# Fitting a nanobody loop to an OB-fold surface

How does a binder grip a surface where oily side chains sit among charged ones? Covering the oily patches is favorable, but burying a charge or a backbone polar group without a partner has a cost. That is the problem facing this nanobody against a ChsH2 C-terminal OB-fold domain-containing protein from Candidatus Schekmanbacteria. All structures and binding outcomes here are computed, and none has been checked by experiment.

Target sequence: MEKKIKVLKCVRCDKHYLPPVNTCSNCEEIFREFSEEEVEGTGKIYSFTVVRVPSKHYKDLAPYLLAIIELEKGLRLIGRVICDDFSKVQIDQPVRLVSSKDRMHSFALIK

Starting nanobody: QVQLVESGGGLVQAGGSLRLSCAASGRTFSIDTMGWFRQAPGKEREIVGAINRSGRRTYYADSVRGRVTISRDYAQNTVYLQMNSLKPEDTAVYYCAATDYEIIGSAKYAEVWDYWGQGTQVTVSS

Here is the predicted structure of the unmutated complex.
Amino acid sequence: MEKKIKVLKCVRCDKHYLPPVNTCSNCEEIFREFSEEEVEGTGKIYSFTVVRVPSKHYKDLAPYLLAIIELEKGLRLIGRVICDDFSKVQIDQPVRLVSSKDRMHSFALIK
Amino acid sequence: QVQLVESGGGLVQAGGSLRLSCAASGRTFSIDTMGWFRQAPGKEREIVGAINRSGRRTYYADSVRGRVTISRDYAQNTVYLQMNSLKPEDTAVYYCAATDYEIIGSAKYAEVWDYWGQGTQVTVSS
């Protein structure tokens, strides 16, 4: 079972946003009506870096690989990529969501 | 949906051996990697070992390396953990785990496993 991510869709223009969002920036007005949707927690690595000196909230995880993940609908979010060997990680590599805890989305490599 | 049911736990004296079994049922054809975790009282759940679909790739935690062997019976969708030379510190609840993905390189991370059993108690007495 693939994990999914809650997103918001502007009911006027159909643009998707990661919560929280109060107004639709695409409509150029203070428009506030959104429907809830889910997108697949699968995506690909857009960019990444190794965090060796973390913020205090994540100090026990370091070193870890932090990535911008490109999901469907053009959405991008920041998450951790779980792996033992950081040298094997590449841009465009497919990933899946495995955890959303402690204000951190964590992804695992597919393949 | 996949269900995992462990068996074979119990009480054994130090130096003894025990074989744990985990039977998978449901949509088992998609399963790639199966493995075992354990959790001792007051400790975090830790990997014991893992084996991929073909059986050619395995992982063992350093704390048990050389004392355990993981194997699979594909006809019965069952994974086994043979434990030898048991020590009191091996006392724990042992959990079977599985995932649809080949994750041997990440096996120690509980987050990458999709399915979990209810656990079976292993107690090693001195």
């Amino acid at each position: 079972m693939e994990k999914k991510i809650k997103v918001l869709k502007c009911v006027r223009c159909d643009k998707h946003y990661l919560p929280p969002v109060n107004t639709c920036s695409n409509c150029e007005e203070i428009f506030r009506e959104f429907s809830e949707e889910e997108v697949e927690g699968t995506g690909k690595i857009y960019s990444f870096t190794v965090v060796r000196v973390p913020s205090k909230h994540y100090k026990d995880l370091a070193p870890y690989l932090l990535a911008i993940i490109e999901l469907e609908k053009g959405l991008r979010l920041i998450g951790r990529v779980i792996c033992d060997d950081f040298s094997k990680v590449q841009i465009d590599q497919p990933v899946r969501l495995v955890s959303s805890k402690d204000r951190m989305h964590s992804f695992a490599l597919i393949k | 949906q996949v269900q995992l049911v462990e068996s074979g736990g119990g009480l054994v004296q130090a130096g003894g051996s025990l074989r744990l079994s985990c039977a998978a049922s449901g949509r088992t054809f998609s399963i790639d990697t199966m493995g075992w975790f354990r959790q001792a009282p007051g400790k975090e759940r830790e990997i014991v070992g893992a084996i991929n679909r073909s059986g050619r790739r395995t992982y063992y935690a350093d704390s048990v390396r050389g004392r355990v062997t993981i194997s699979r019976d594909y006809a019965q969708n069952t994974v086994y953990l043979q434990m030898n030379s048991l020590k009191p510190e091996d006392t724990a609840v042992y959990y079977c785990a599985a995932t649809d993905y080949e994750i041997i390189g990440s096996a120690k991370y509980a987050e990458v496993w999709d399915y979990w059993g209810q656990g079976t108690q292993v107690t090693v007495s001195s």

Numbering runs sequentially along each chain, not by an antibody scheme. Every mutation lies in the binder's CDR3 loop, and each candidate is built on the running best, initially the starting nanobody.

## 1. What do D100E, Y101E and Y109K do?

Binder D100 has no steady partner. Y101 hydrogen-bonds to target E2 and rests against R96 and I110, while binder Y109 meets target I82 and hydrogen-bonds to D84.

Prediction: The modelled interaction gets much weaker. No reliable pose emerges, perhaps because two aromatic contacts give way to charges at once.

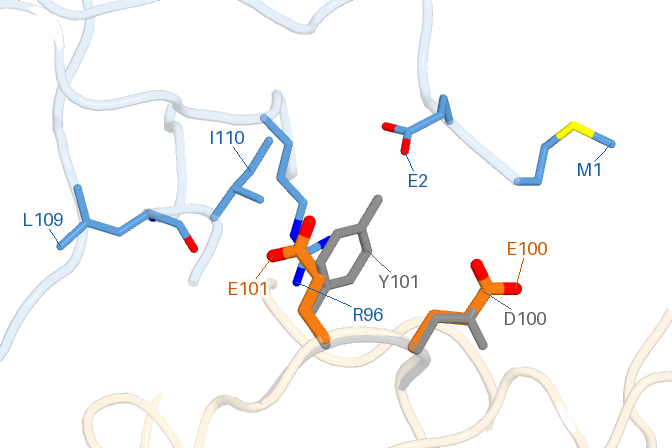
Y101E and D100E on the earlier pose near target E2, R96 and I110, with old side chains gray, new ones orange and target residues blue. Each close-up shows one of several predicted models, with close polar atoms joined by dashes; the discussion ignores those that don't recur across predictions.

## 2. How does S106L fare?

Binder S106 only grazes target loop residues I82 and C83.

Prediction: The mutation is helpful in the model and joins the running best. Leucine settles against both residues, probably covering nonpolar surface that serine leaves open.

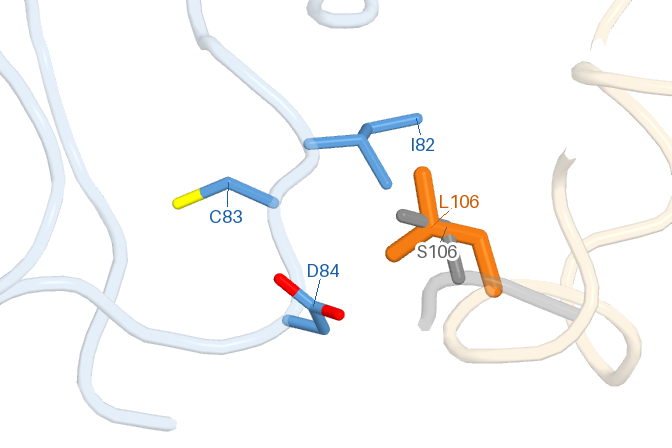
S106L beside target I82, C83 and D84.

## 3. What about G105A with L106R?

Binder G105 brushes target D84, and L106 covers target I82 and C83.

Prediction: The pair is expected to be very harmful. The binder cannot be placed with confidence; arginine's charge may suit that nonpolar patch poorly.

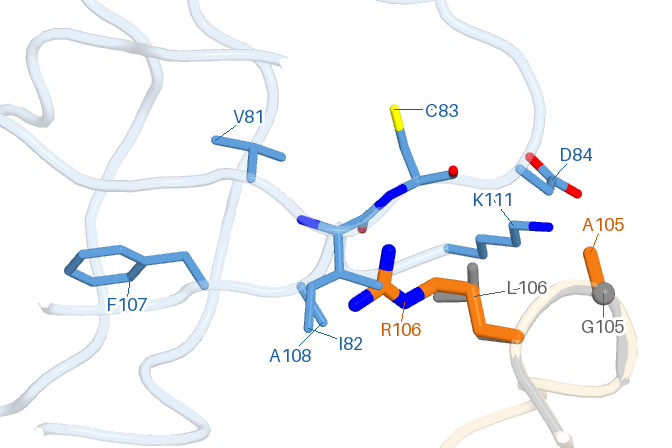
L106R and G105A on the earlier pose, near target I82, C83 and D84.

## 4. What follows from I103Y and L106F?

Binder I103 lightly touches target R96, while L106 lies against target I82 and C83.

Prediction: Modelled binding weakens sharply. Two aromatic rings may crowd the loop, though there is no dependable pose to confirm it.

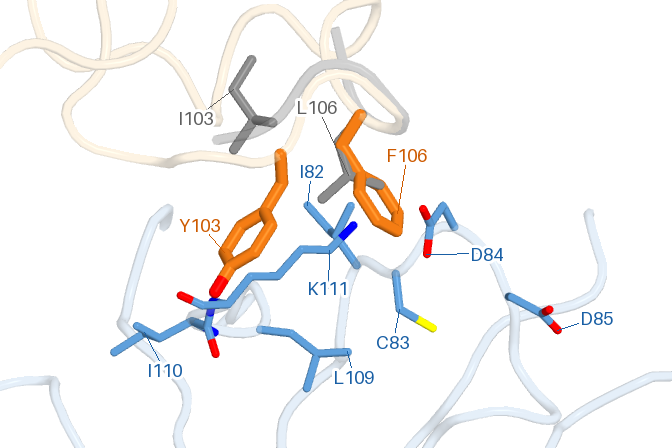
L106F and I103Y on the earlier pose, with target I82, C83, L109 and I110.

## 5. Does T99P change anything?

Binder T99, near the start of CDR3, makes only glancing contact with target R96.

Prediction: This mutation alone is predicted to be very harmful. The pose becomes uncertain. So slight a contact hardly explains that, but proline restricts the backbone and removes an amide hydrogen, which could distort the loop.

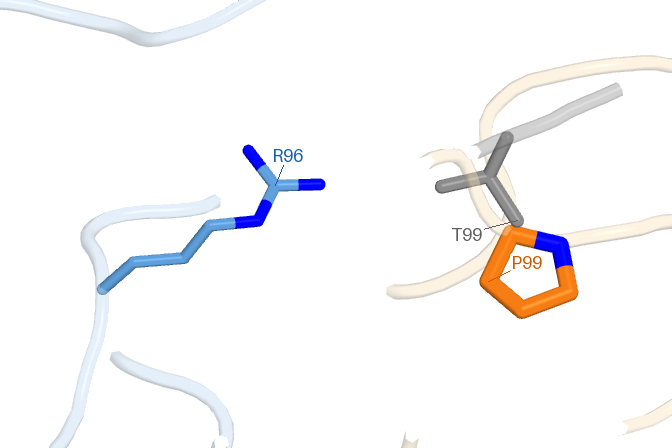
T99P beside target R96.

## 6. How do G105Y and L106M fare?

Binder G105 skims target D84, next to L106's contact with target I82 and C83.

Prediction: The computed interaction is far weaker, without a settled pose. Methionine keeps the oily character, so tyrosine's bulk is a plausible but unproven cause.

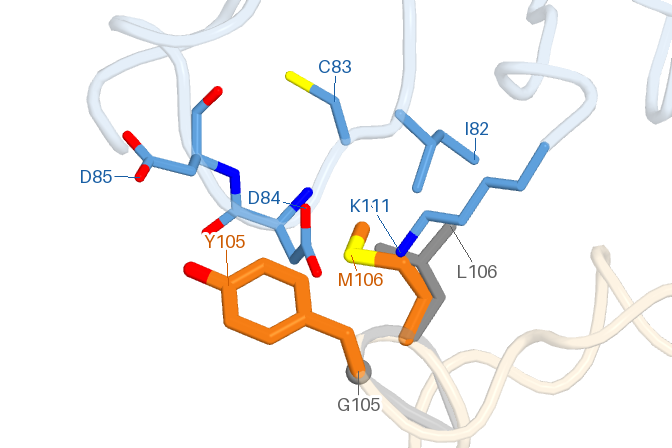
L106M and G105Y on the earlier pose, near target I82, C83 and D84.

## 7. What happens with Y109K and E111D?

In the running best, binder Y109 and E111 both lean on target I82, and E111 also reaches target V98.

Prediction: Together they are very harmful to modelled binding. No trustworthy pose remains. Removing a ring and shortening the acid may uncover target I82.

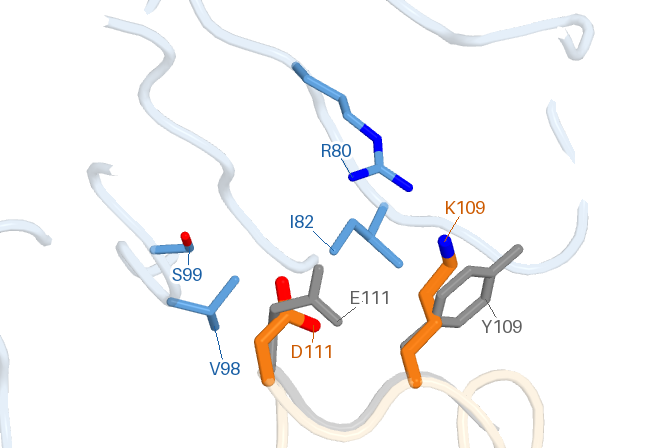
E111D and Y109K on the earlier pose, by target R80, I82 and V98.

## 8. What do E111T and Y115F do?

Binder E111 contacts target I82 and V98, and Y115 hydrogen-bonds to the backbone of target M1.

Prediction: The modelled interaction gets much weaker, and its geometry is unresolved. Threonine lacks glutamate's reach and charge, and phenylalanine lacks tyrosine's hydroxyl; either could matter.

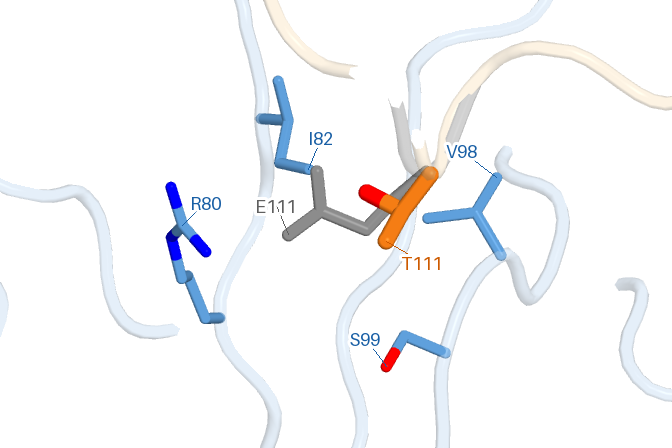
E111T on the earlier pose, near target R80, I82 and V98.

## 9. What about T99N with I103V?

Binder T99 and I103 each just brush target R96.

Prediction: These modest changes are predicted to be very harmful. No convincing pose results, and the old contacts do not explain why. Loop shape may be involved.

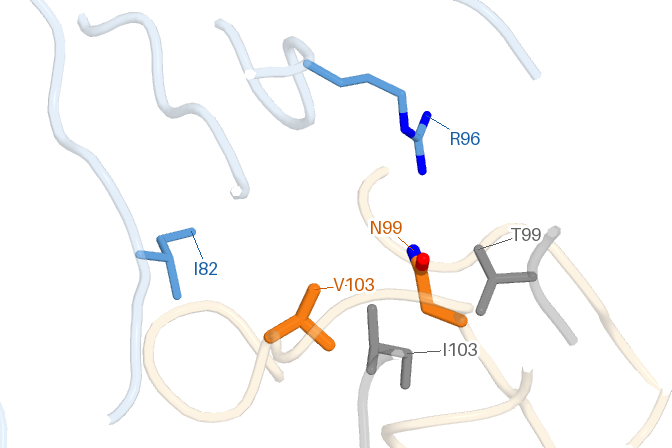
T99N and I103V with target I82 and R96.

## 10. What comes of G105Y and D114K?

Binder G105 grazes target D84, and D114 forms a salt bridge with target R96.

Prediction: Computed binding gets weaker, so candidate 2 remains the running best. The pose is uncertain, but lysine would put a positive charge beside the target's arginine, a likely contributor.

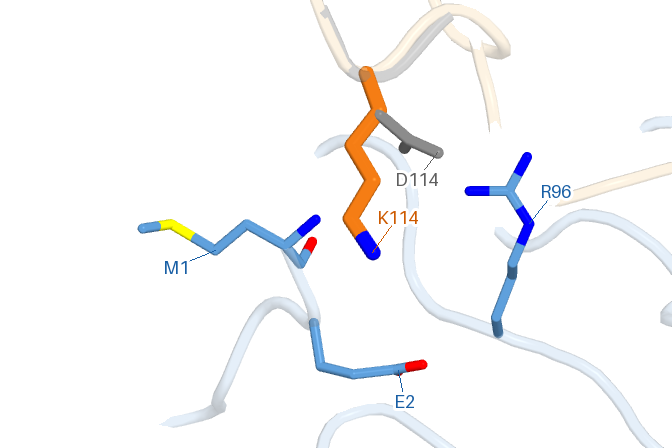
D114K on the earlier pose, near target M1, E2 and R96.

## 11. How do L106S, A110P and W113Y fare?

Binder L106 rests on target I82 and C83. Neither A110 nor W113 steadily touches the target.

Prediction: The modelled interaction gets stronger, and all three mutations carry forward. The restored serine only skims target I82 and D84, while binder P110 and Y113 have no steady partners. Elsewhere, binder T99 gains a hydrogen bond to target R96, and I104 settles against target L109 and I110. Since leucine beat serine earlier, the other two mutations probably act indirectly, perhaps by reshaping the loop.

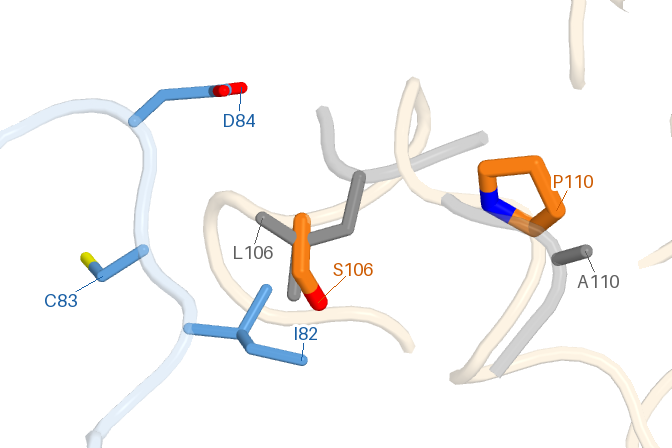
L106S and A110P with target I82, C83 and D84.

## 12. What do Y101L and G105T do?

Binder Y101 now hydrogen-bonds to target K3 and lies against R96 and I110. Binder G105 shares a backbone hydrogen bond with target D84.

Prediction: The pair is predicted to be harmful. L101 touches target R96 and A108, and T105 hydrogen-bonds to target D84, but the binder shifts. New salt bridges apparently fail to repay the loss of the contacts just gained by binder T99 and I104.

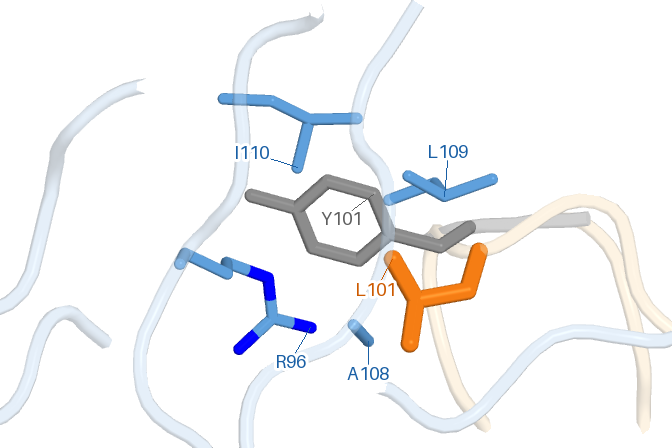
Y101L near target R96, A108 and I110, with the old binder laid onto the new pose.

## 13. What about Y101S, I104Y and D114W?

Binder Y101 meets target K3, R96 and I110, while I104 lies along target L109, I110 and K111. Binder D114 pairs with target R96.

Prediction: Modelled binding weakens. S101 hydrogen-bonds to target R96, Y104 pairs with the backbone of target L109, and W114 touches target M1, K3 and R96. The likely cost is losing the salt bridge and the cover over target I110.

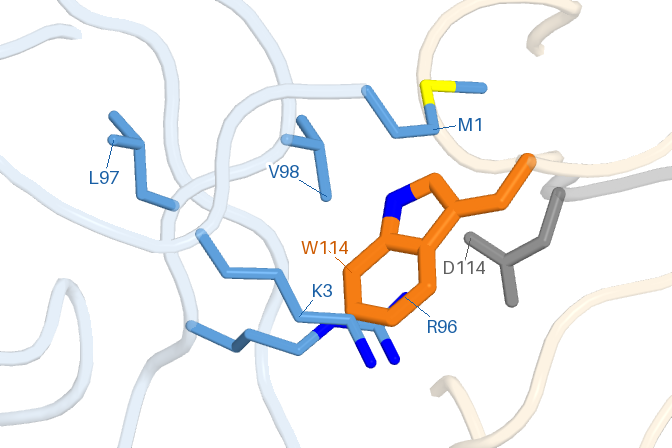
D114W among target M1, K3 and R96.

## 14. What follows from Y101L and S106R?

Binder Y101 engages target K3, R96 and I110, while S106 lightly meets target I82 and D84.

Prediction: The computed interaction is much weaker, with no reliable placement. Losing the ring, fitting a long cation into serine's place, or both could be responsible.

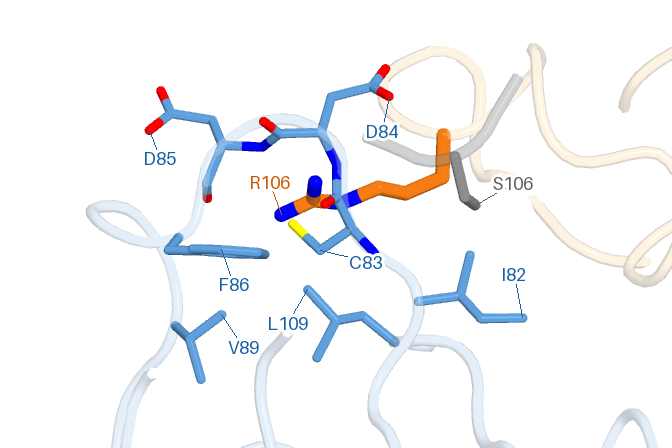
S106R on the earlier pose, near target I82, D84 and L109.

## 15. How do Y101N and G105P fare?

Binder Y101 covers target R96 and I110 and bonds to K3. G105 pairs backbone to backbone with target D84.

Prediction: The combination is expected to be very harmful, and the pose is unresolved. Asparagine offers less surface, and proline may disrupt the backbone pairing.

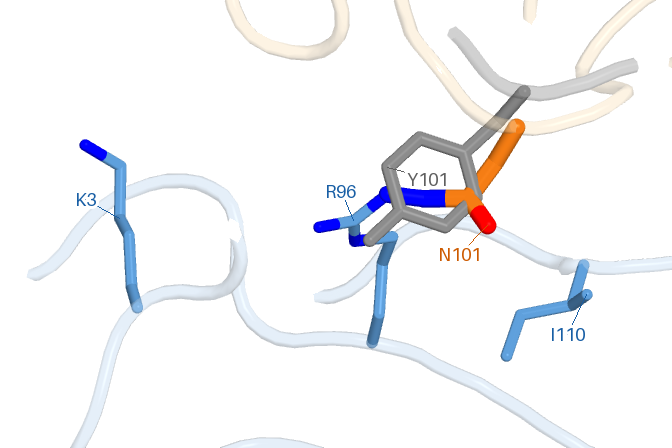
Y101N beside target K3, R96 and I110.

## 16. What happens with Y101W and Y109Q?

Binder Y101 contacts target K3, R96 and I110, and Y109 leans on target I82.

Prediction: The pair is predicted to be helpful and enters the running best. W101 gives up the K3 bond but spans target T42, R96 and I110. Q109 still touches target I82 and hydrogen-bonds to D84, while binder E102 gains a backbone bond with target K111. The broader ring and the amide may both contribute.

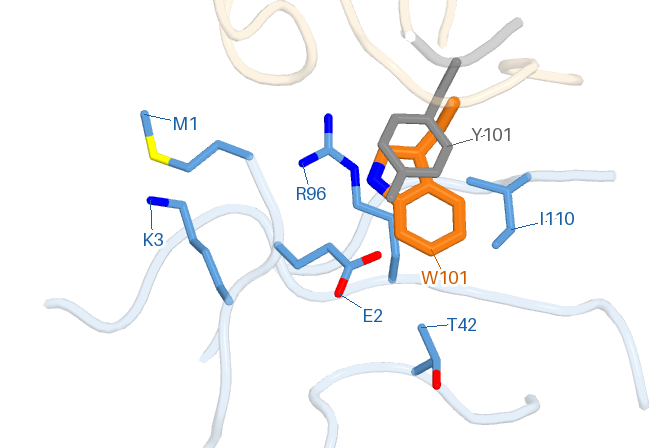
Y101W among target T42, R96 and I110.

## 17. What do I104T and G105D do?

Binder I104 pairs with the backbone of target L109 and touches I110 and K111. G105 pairs with the backbone of target D84.

Prediction: The modelled interaction strengthens, and both mutations are kept. Those contacts survive, and T104 adds a hydrogen bond to target L109's backbone. Binder D105 rests against target L109, and S106 against target A108. Threonine's hydroxyl plausibly suits this exposed backbone, though its effect is not isolated.

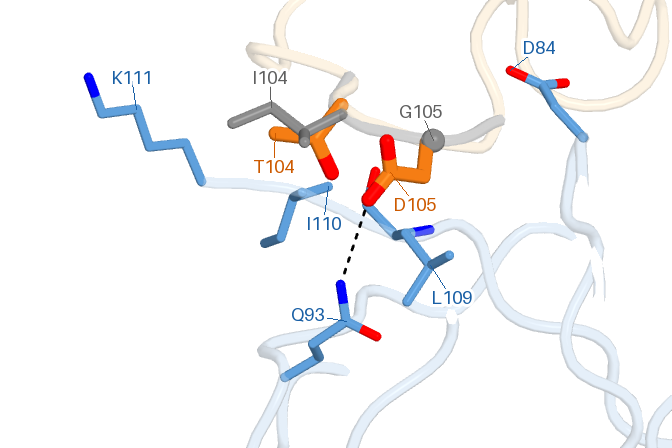
I104T and G105D with target D84, L109, I110 and K111.

## 18. Does E102D change anything?

Binder E102 lies against target K111, and their backbones share a hydrogen bond.

Prediction: Modelled binding gets much weaker. D102 keeps both contacts, and binder D105 even gains a salt bridge to target K111. But binder T104 loses its bonds to target L109 and its contact with I110, suggesting that the shorter side chain disturbs the loop's alignment.

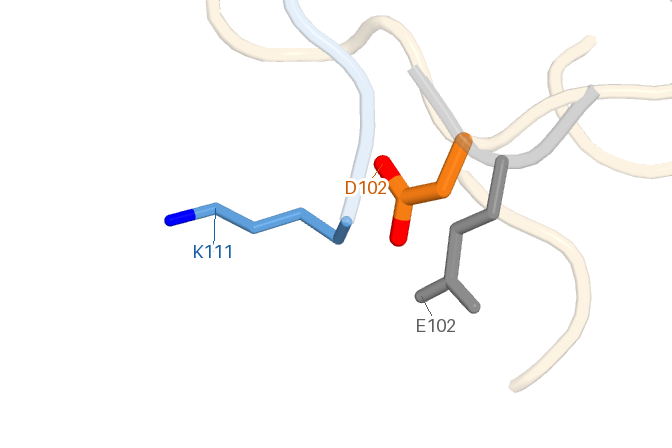
E102D beside target K111.

## What this target wants

Candidate 17 is the overall best, predicted to be far better than the start, with a moderately confident interface. It carries Y101W, I104T, G105D, Y109Q, A110P and W113Y.

Final nanobody: QVQLVESGGGLVQAGGSLRLSCAASGRTFSIDTMGWFRQAPGKEREIVGAINRSGRRTYYADSVRGRVTISRDYAQNTVYLQMNSLKPEDTAVYYCAATDWEITDSAKQPEVYDYWGQGTQVTVSS

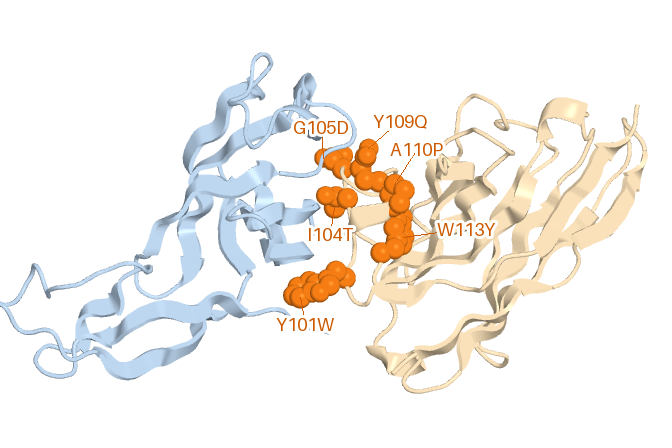
The final complex, with the target pale blue, the binder pale orange and side chains that differ from the start as orange spheres.

The predictions favor a large aromatic at binder position 101, covering target R96 and I110, and an acid at 114 to pair with that arginine. They also favor a loop that follows the target's backbone: glutamate at 102 against target K111, threonine at 104 against target L109, and binder D105 and a small, polar S106 beside target D84.

Around target I82, the favored binder residues are Q109, whose amide can bond to target D84; E111, long enough to form a salt bridge with target R80; and nonpolar V112. Binder T99 hydrogen-bonds to target R96, while P110 and Y113 may support the loop's shape.

The clearest things to avoid are T99P and E102D, each very harmful alone in the models. Non-aromatic residues at 101, arginine at 106, lysine at 109, shorter side chains at 111 and loss of the acid at 114 also look unfavorable, though each was tried only alongside other mutations.